Student: The target is a bAvd family protein from a Bacteroidota diversity-generating retroelement: MDFRNLYAYQKSFELAMEIFELSKIFPKEEKYSLTDQVRRSSRSVCGNIAEAYRKRIYPNHFISKLTDSDAENSETNVWLEFALKCDYISKDSYDALLLKNIEIGKLINYMVSNPQKFGCVVGHSPKTETETEN

The starting binder is a nanobody, numbered sequentially along its chain: QVQLVESGGGLVQPGGSLRLSCAASGFTFSNYYMNWYRQVPGQGLEWVTSISTKGYTFYADSVKGRFTVSRDNPKSTVSLQMNSLKPEDTGVYYCMAGKGFTPPNEHWGQGTQVTVSS

The predicted pose of the binder on its target:
């Protein structure tokens, strides 16, 4: 299984684990709200990257799942801001997590912009097949 | 200036164990993901395992449960404990340091030979 070799997967896994550890101290009132949501969204970044990779022979599915991953990564950003504003995490912790969140977004966007580098045949286009002899 | 030096390779019987080590210098080790790759005879370069800056580990399916990667940031070393070795694990094992963004600043070691043979 080679999606685990992807830097986007590895870094999003690391961020999800950091969020898991930090959210252990969130108030119990948040168990089924902010804590649940930030854990779910951050883990979904990883899950969507893995799914995109497994579907990479279908370019539209590859891109679609990666944009889903990017959306979950953005959602995680929102939940981290709430955690900061509610004083559940320090500004230093928030800033460190935000930097990782931004880097993950860049890695996902790189994959979207360069699908051929990840084993995705971009567009089953007749032009590509017609030009193989040029 | 940047160096990664692997050691610990050798000849071992099937079912045996080896521990590889990679000593790093010339860069801020704690900021890099550390990786092991192997060149299997007659095949291309194969990813084996990675370890994040905070120690989260990732393994290829072919080695999961048998290999354990670890890092010691104060000593700037990464280690690979290889148990239950099989003949198909034979190859040259390379240590690689990467920051995980593209284009990568990847640094590679010279490799160490691991041979699993009766």
């Amino acid at each position: 299984m080679d999606f685990r070799n992807l830097y986007a997967y590895q870094k999003s896994f690391e961020l999800a684990m950091e969020i898991f550890e930090l959210s252990k101290i969130f108030p119990k009132e948040e168990k089924y709200s902010l804590t649940d949501q930030v854990r779910r969204s951050s883990r979904s970044v990883c899950g969507n990257i893995a799914e995109a990779y497994r579907k990479r022979i279908y370019p539209n599915h590859f891109i679609s799942k990666l944009t889903d991953s990017d959306a979950e990564n953005s959602e995680t950003n929102v939940w981290l801001e709430f955690a900061l504003k509610c004083d559940y995490i320090s500004k230093d912790s928030y800033d460190a997590l935000l930097l990782k969140n931004i880097e993950i977004g860049k890695l996902i966007n790189y994959m979207v912009s360069n699908p051929q580098k990840f084993g995705c045949v971009v567009g089953h286009s007749p032009k590509t097949e017609t030009e193989t002899e040029n | 200036q940047v160096q990664l030096v692997e050691s610990g390779g050798g000849l071992v019987q099937p079912g045996g164990s080896l521990r590889l080590s990679c000593a790093a210098s010339g860069f801020t080790f704690s900021n890099y993901y550390m990786n092991w790759y192997r060149q299997v005879p007659g095949q291309g370069l194969e990813w084996v395992t990675s370890i994040s800056t905070k120690g989260y580990t990732f393994y290829a399916d072919s080695v999961k449960g048998r290999f354990t990667v670890s890092r010691d940031n104060p000593k700037s070393t990464v280690s690979l404990q290889m148990n239950s070795l099989k003949p198909e694990d034979t190859g040259v094992y390379y240590c690689m340091a990467g920051k995980g963004f593209t284009p990568p600043n990847e640094h590679w070691g010279q490799g160490t030979q691991v041979t699993v043979s009766s």

Where do they meet?

Tutor: On a mostly helical surface, including the target's Arg4 to Glu18 stretch and its Leu107 and Tyr110. Structures and binding changes here are computed, and none is confirmed by measurement. Each design makes swaps in the parent, the best binder so far.

Student: Assume Tyr33 to Gln and Phe58 to Tyr are introduced. Is binding predicted to drop?

Tutor: Yes, sharply, with no reliable pose. The parent's Tyr33, in CDR1, rests against target Gln10 and Lys11 and hydrogen-bonds to Glu14. Its Phe58, in CDR2, lies on target Tyr9, Gln10 and Phe13. Either swap could be responsible.

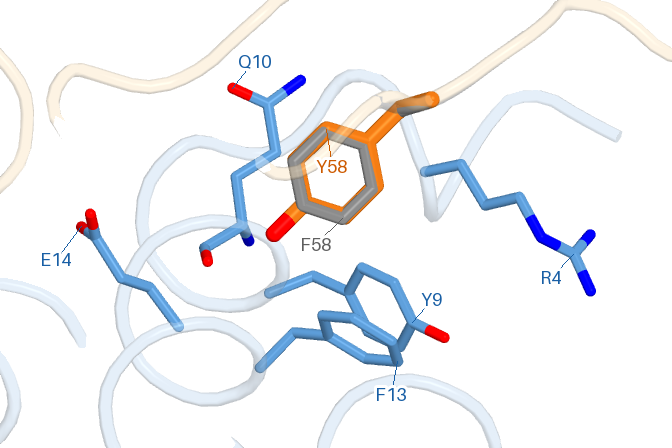
Phe58 to Tyr, overlaid on the parent's pose near target Tyr9, Gln10 and Phe13, with the old side chain gray, the new orange and target residues blue. Here and below, any dashes link polar atoms that lie close in one sampled model; the text goes by what most predictions agree on, which may be fewer bonds.

Student: Does Tyr56 to Asn enhance predicted affinity?

Tutor: No, it is greatly diminished, and the pose becomes uncertain. Tyr56 in CDR2 covers target Phe13, Glu14 and Met17. Small, polar Asn probably cannot cover that largely greasy patch.

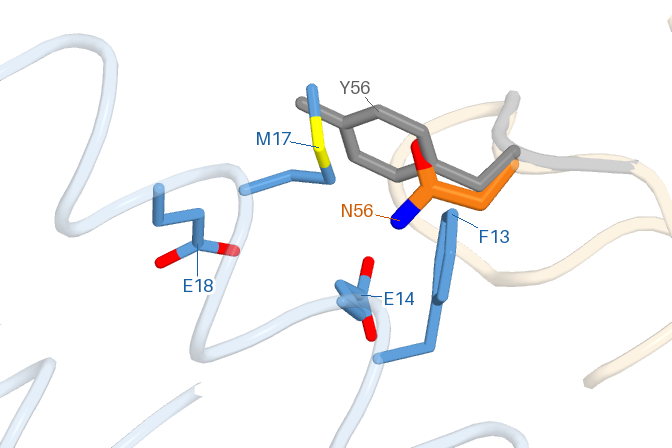
Tyr56 to Asn, overlaid on the parent's pose near target Phe13, Glu14 and Met17.

Student: Would Ser50 to Leu with Ser52 to Gly be expected to raise or lower binding?

Tutor: Lower it, most likely by a lot, with no dependable pose. These CDR2 serines hydrogen-bond to target Gln10 and Glu14, respectively. Both hydroxyls go at once, so their effects are entangled.

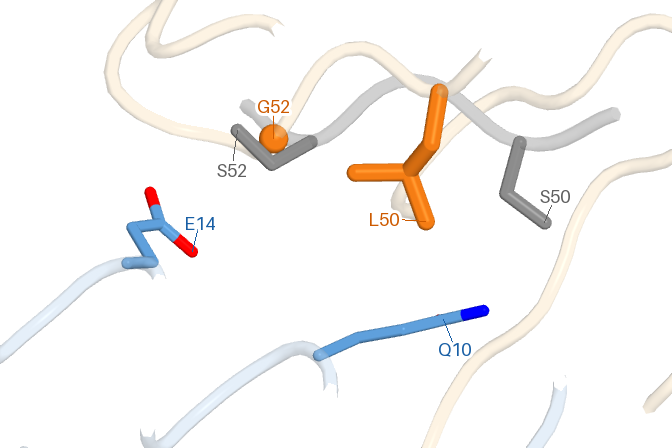
Ser50 to Leu and Ser52 to Gly, with target Gln10 and Glu14.

Student: Suppose we take Thr53 to Tyr and Tyr56 to Leu. Is binding predicted to drop?

Tutor: Yes, steeply, and no clear pose emerges. Thr53 in CDR2 hydrogen-bonds to target Glu14 in the parent. A bulky ring may fit poorly there, but the ring at 56 is lost too.

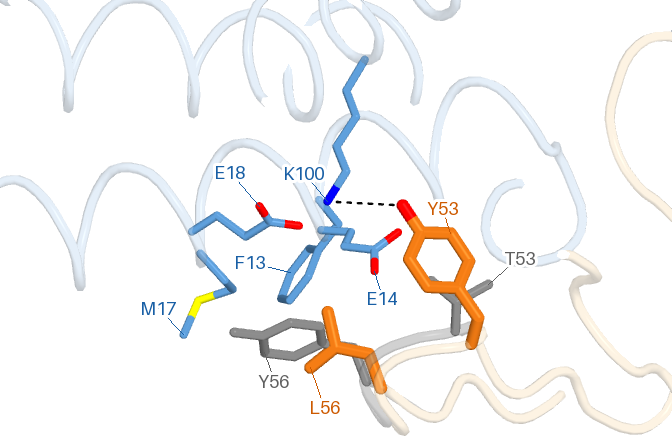
Thr53 to Tyr and Tyr56 to Leu, with target Phe13, Glu14 and Met17.

Student: Does Gly100 to Tyr improve predicted affinity?

Tutor: No, it falls a long way, without a trustworthy pose. This CDR3 glycine only grazes target Tyr7, Lys11 and Leu107. Perhaps a ring has no room, or the loop needs glycine's flexibility.

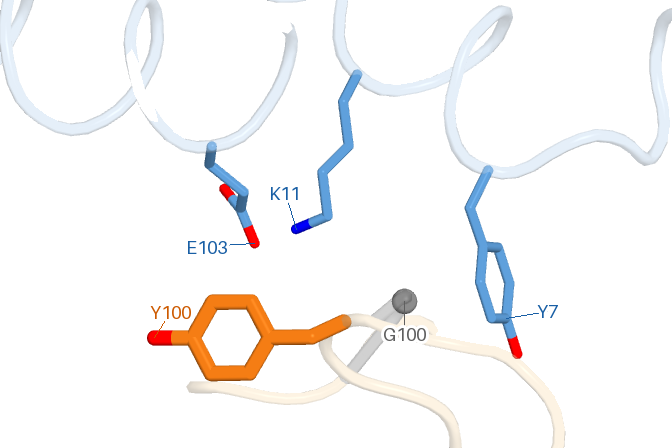
Gly100 to Tyr, with target Tyr7, Lys11 and Glu103.

Student: Would Tyr33 to Leu be expected to raise or lower binding?

Tutor: Lower it, most likely, and the pose is unresolved. Leu has neither the flat ring that meets target Gln10 and Lys11 nor a hydroxyl for Glu14, so being hydrophobic seems insufficient.

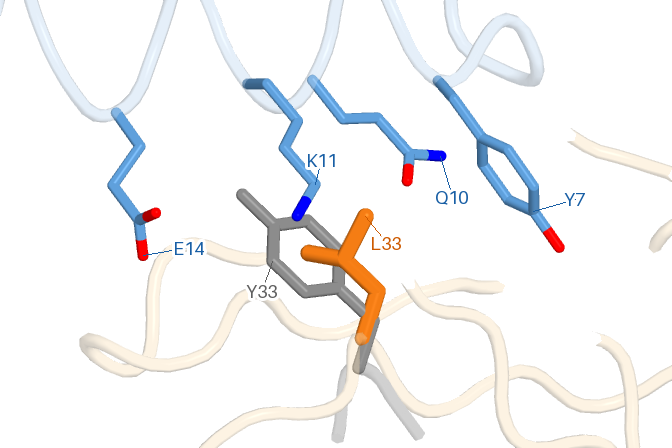
Tyr33 to Leu, with target Gln10, Lys11 and Glu14.

Student: Assume Ser52 to Gly and Lys54 to Leu are introduced. Is binding predicted to drop?

Tutor: No, it's predicted to rise, making this the parent. Gly52 gives up serine's hydrogen bond to target Glu14. Leu54, also in CDR2, keeps the backbone bond to Glu14 and the packing on Glu14 and Glu18. It loses lysine's salt bridge to Glu18, but also its likely repulsion from target Lys100.

Meanwhile, Glu14 gains packing from the binder's Tyr33 and backbone bonds with Tyr56 and Thr53, the latter replacing Thr53's earlier bond. The loop may settle better around Glu14, though neither swap can be credited alone.

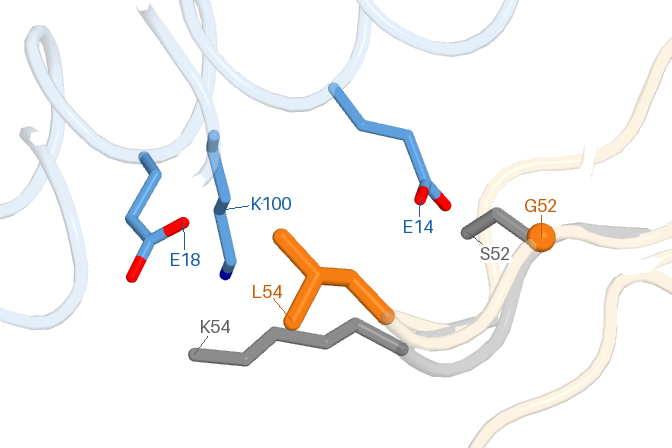
Ser52 to Gly and Lys54 to Leu, with target Glu14, Glu18 and Lys100.

Student: Does Thr53 to Arg enhance predicted affinity?

Tutor: No, it is much diminished. Arg keeps the backbone bond to target Glu14 but brings positive charge near target Lys11 and Lys100, and the binder's Tyr56 loses its backbone bond. Repulsion plausibly unsettles the loop.

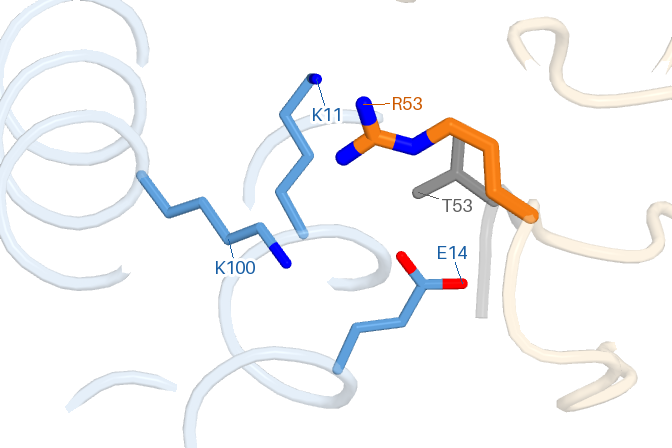
Thr53 to Arg, with target Lys11, Glu14 and Lys100.

Student: Would Gly52 to Thr be expected to raise or lower binding?

Tutor: Neither; it would likely stay level, so Gly stays. Thr packs against and hydrogen-bonds to target Glu14, which Gly only brushes, but Tyr56 loses its backbone bond there. Gain and loss may cancel.

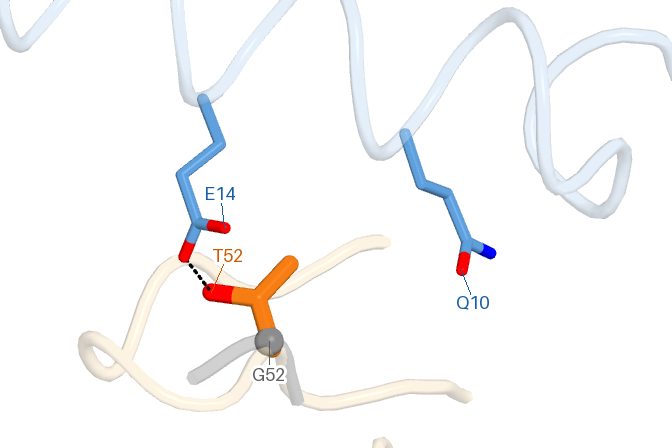
Gly52 to Thr, with target Gln10 and Glu14.

Student: Suppose we take Tyr33 to Met and Tyr56 to Asn. Is binding predicted to drop?

Tutor: Yes, heavily, with no credible pose. Both rings flanking target Glu14 disappear. Asn56 alone is already damaging in the starting binder, so this says little about Met33.

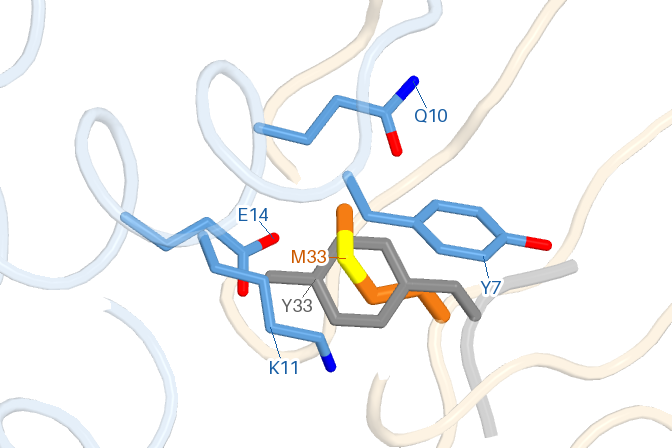
Tyr33 to Met, with target Gln10, Lys11 and Glu14.

Student: Does Glu106 to Pro improve predicted affinity?

Tutor: No, it is far weaker, and the pose is uncertain. This CDR3 glutamate hardly meets target Tyr7, so contacts don't explain it. Proline may distort the loop's backbone.

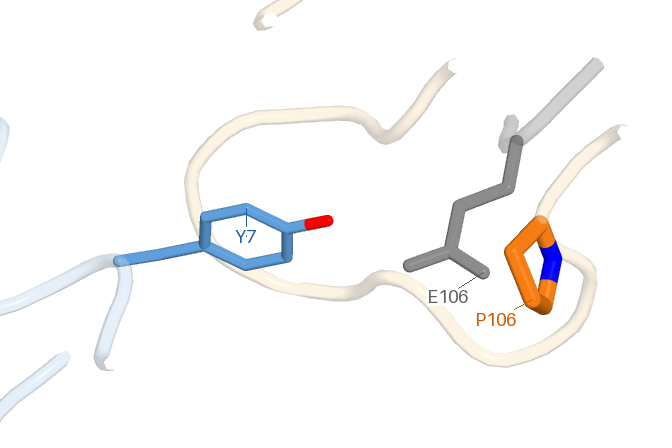
Glu106 to Pro, with target Tyr7.

Student: Would Tyr56 to Leu by itself be expected to raise or lower binding?

Tutor: Lower it, most likely by a wide margin, leaving no firm pose. Like polar Asn, greasy Leu cannot replace Tyr, which suggests that target Phe13, Glu14 and Met17 suit a broad aromatic face.

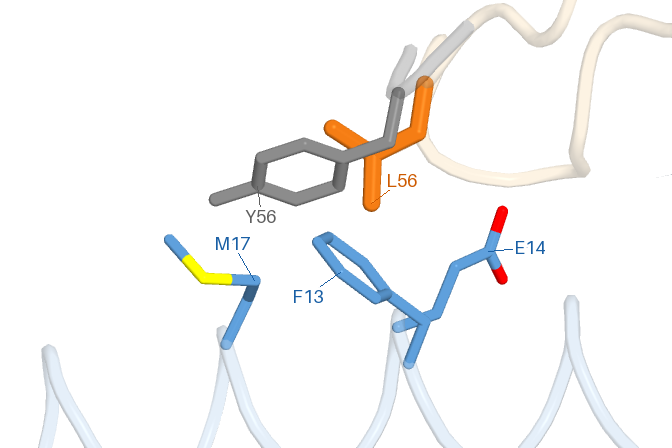
Tyr56 to Leu, with target Phe13, Glu14 and Met17.

Student: Assume Asn35 to Pro is introduced. Is binding predicted to drop?

Tutor: Yes, it is. Either residue at this CDR1 position just skims target Tyr7, and the binder's Thr53 even regains a hydrogen bond to Glu14. The contacts offer no explanation; proline may strain the strand.

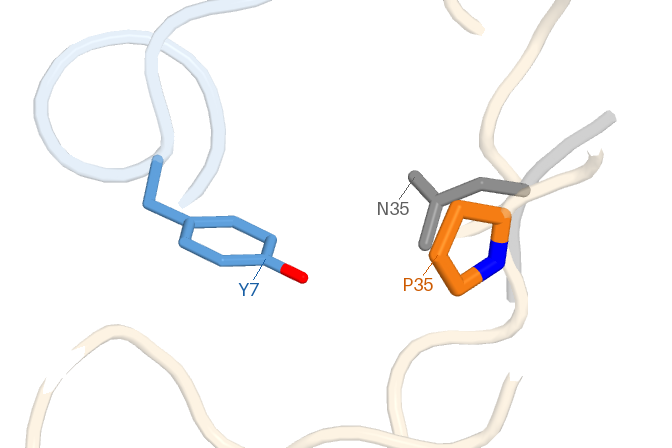
Asn35 to Pro, with target Tyr7.

Student: Does Gly98 to Arg enhance predicted affinity?

Tutor: Yes, and it becomes the parent. Arg98 in CDR3 lies against target Tyr7, which Gly scarcely reaches. Tyr7 also gains packing from the binder's Tyr33 and a backbone bond with its Gly100, while its Gly55 adds a backbone bond to target Glu14. Arginine's long, flat-tipped side chain suits aromatic rings and may fill a gap here.

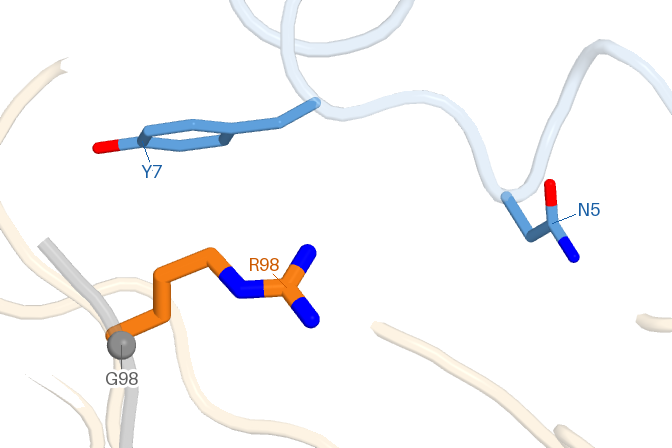
Gly98 to Arg, with target Asn5 and Tyr7.

Student: Would Asn105 to Asp be expected to raise or lower binding?

Tutor: Neither, most likely, so Asn stays. This CDR3 position has no lasting target contact with either residue, which may be why the added charge matters little.

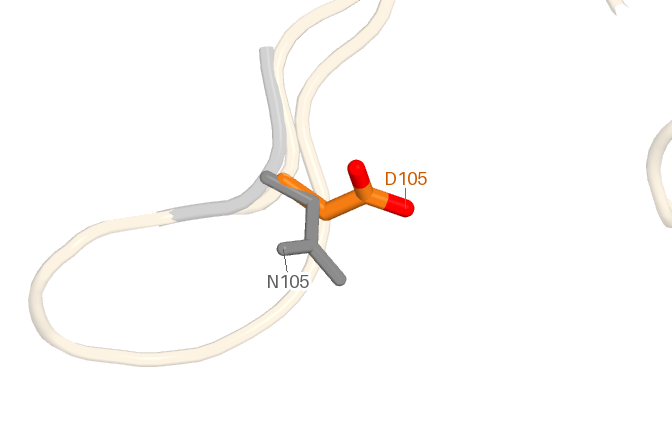
Asn105 to Asp, with no target residue close enough to draw.

Student: Suppose we take Leu54 to Pro. Is binding predicted to drop?

Tutor: Yes, substantially. Pro still touches target Glu14 but leaves Glu18, and the backbone bonds to Glu14 from binder positions 54, 55 and 56 vanish. Proline has no backbone NH to donate and probably reshapes the turn too.

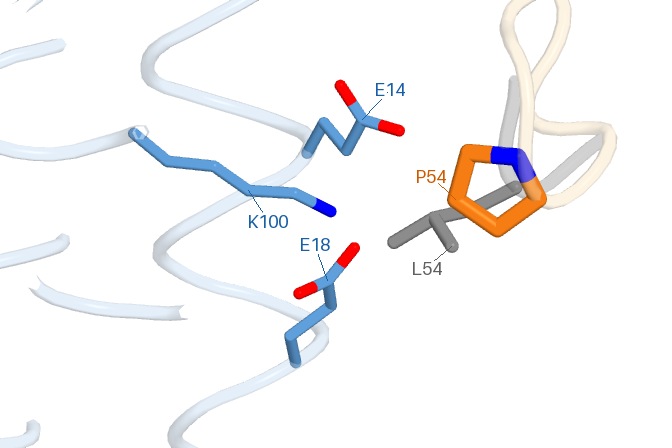
Leu54 to Pro, with target Glu14, Glu18 and Lys100.

Student: Does Phe101 to Val improve predicted affinity?

Tutor: Yes, and it is the new parent. Both side chains at this CDR3 position sit against target Glu103, Lys106 and Leu107, so the contacts don't reveal why. The smaller one may fit more easily.

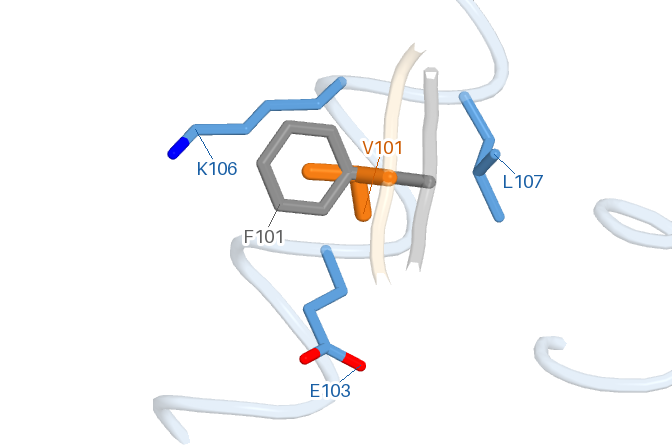
Phe101 to Val, with target Glu103, Lys106 and Leu107.

Student: Would Val101 to Asp be expected to raise or lower binding?

Tutor: Neither; it would likely be comparable, and Val stays. Asp loses valine's packing and only brushes target Leu107. Shedding the ring may therefore matter more than hydrophobic contact here.

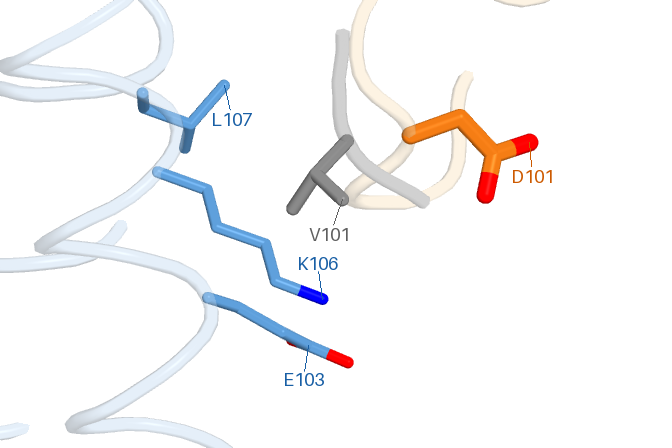
Val101 to Asp, with target Glu103, Lys106 and Leu107.

Student: Which design is best overall?

Tutor: The one carrying Ser52 to Gly, Lys54 to Leu, Gly98 to Arg and Phe101 to Val. It is predicted to bind far better than the start, with a confidently modelled interface.

Its sequence is: QVQLVESGGGLVQPGGSLRLSCAASGFTFSNYYMNWYRQVPGQGLEWVTSIGTLGYTFYADSVKGRFTVSRDNPKSTVSLQMNSLKPEDTGVYYCMARKGVTPPNEHWGQGTQVTVSS

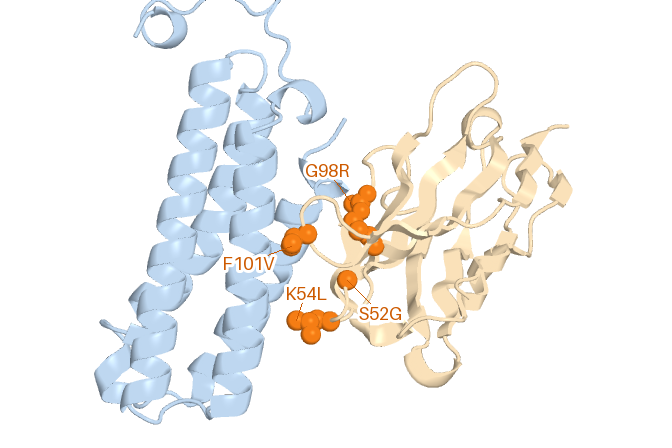
The final complex, with the target pale blue, the binder pale orange and side chains that differ from the start as orange spheres.

Student: What does this target want from a binder?

Tutor: The predictions favor surrounding target Glu14 with hydrogen bonds from Tyr33 and the binder's backbone at 53 to 56. They favor tyrosine at 33, against target Gln10 and Lys11, and at 56, over Phe13 and Met17. Arg98 suits target Tyr7, and a smaller side chain than Phe suits 101. Position 52 accepts Gly or Thr alongside Leu54, and 105 accepts Asn or Asp. Ser50 and Phe58 keep their contacts with target Gln10, though neither is varied alone.

The predictions disfavor replacing either tyrosine with the non-aromatic residues tried, putting Arg at 53 near the target's lysines, placing a ring at binder position 100, and introducing proline at 35, 54 or 106.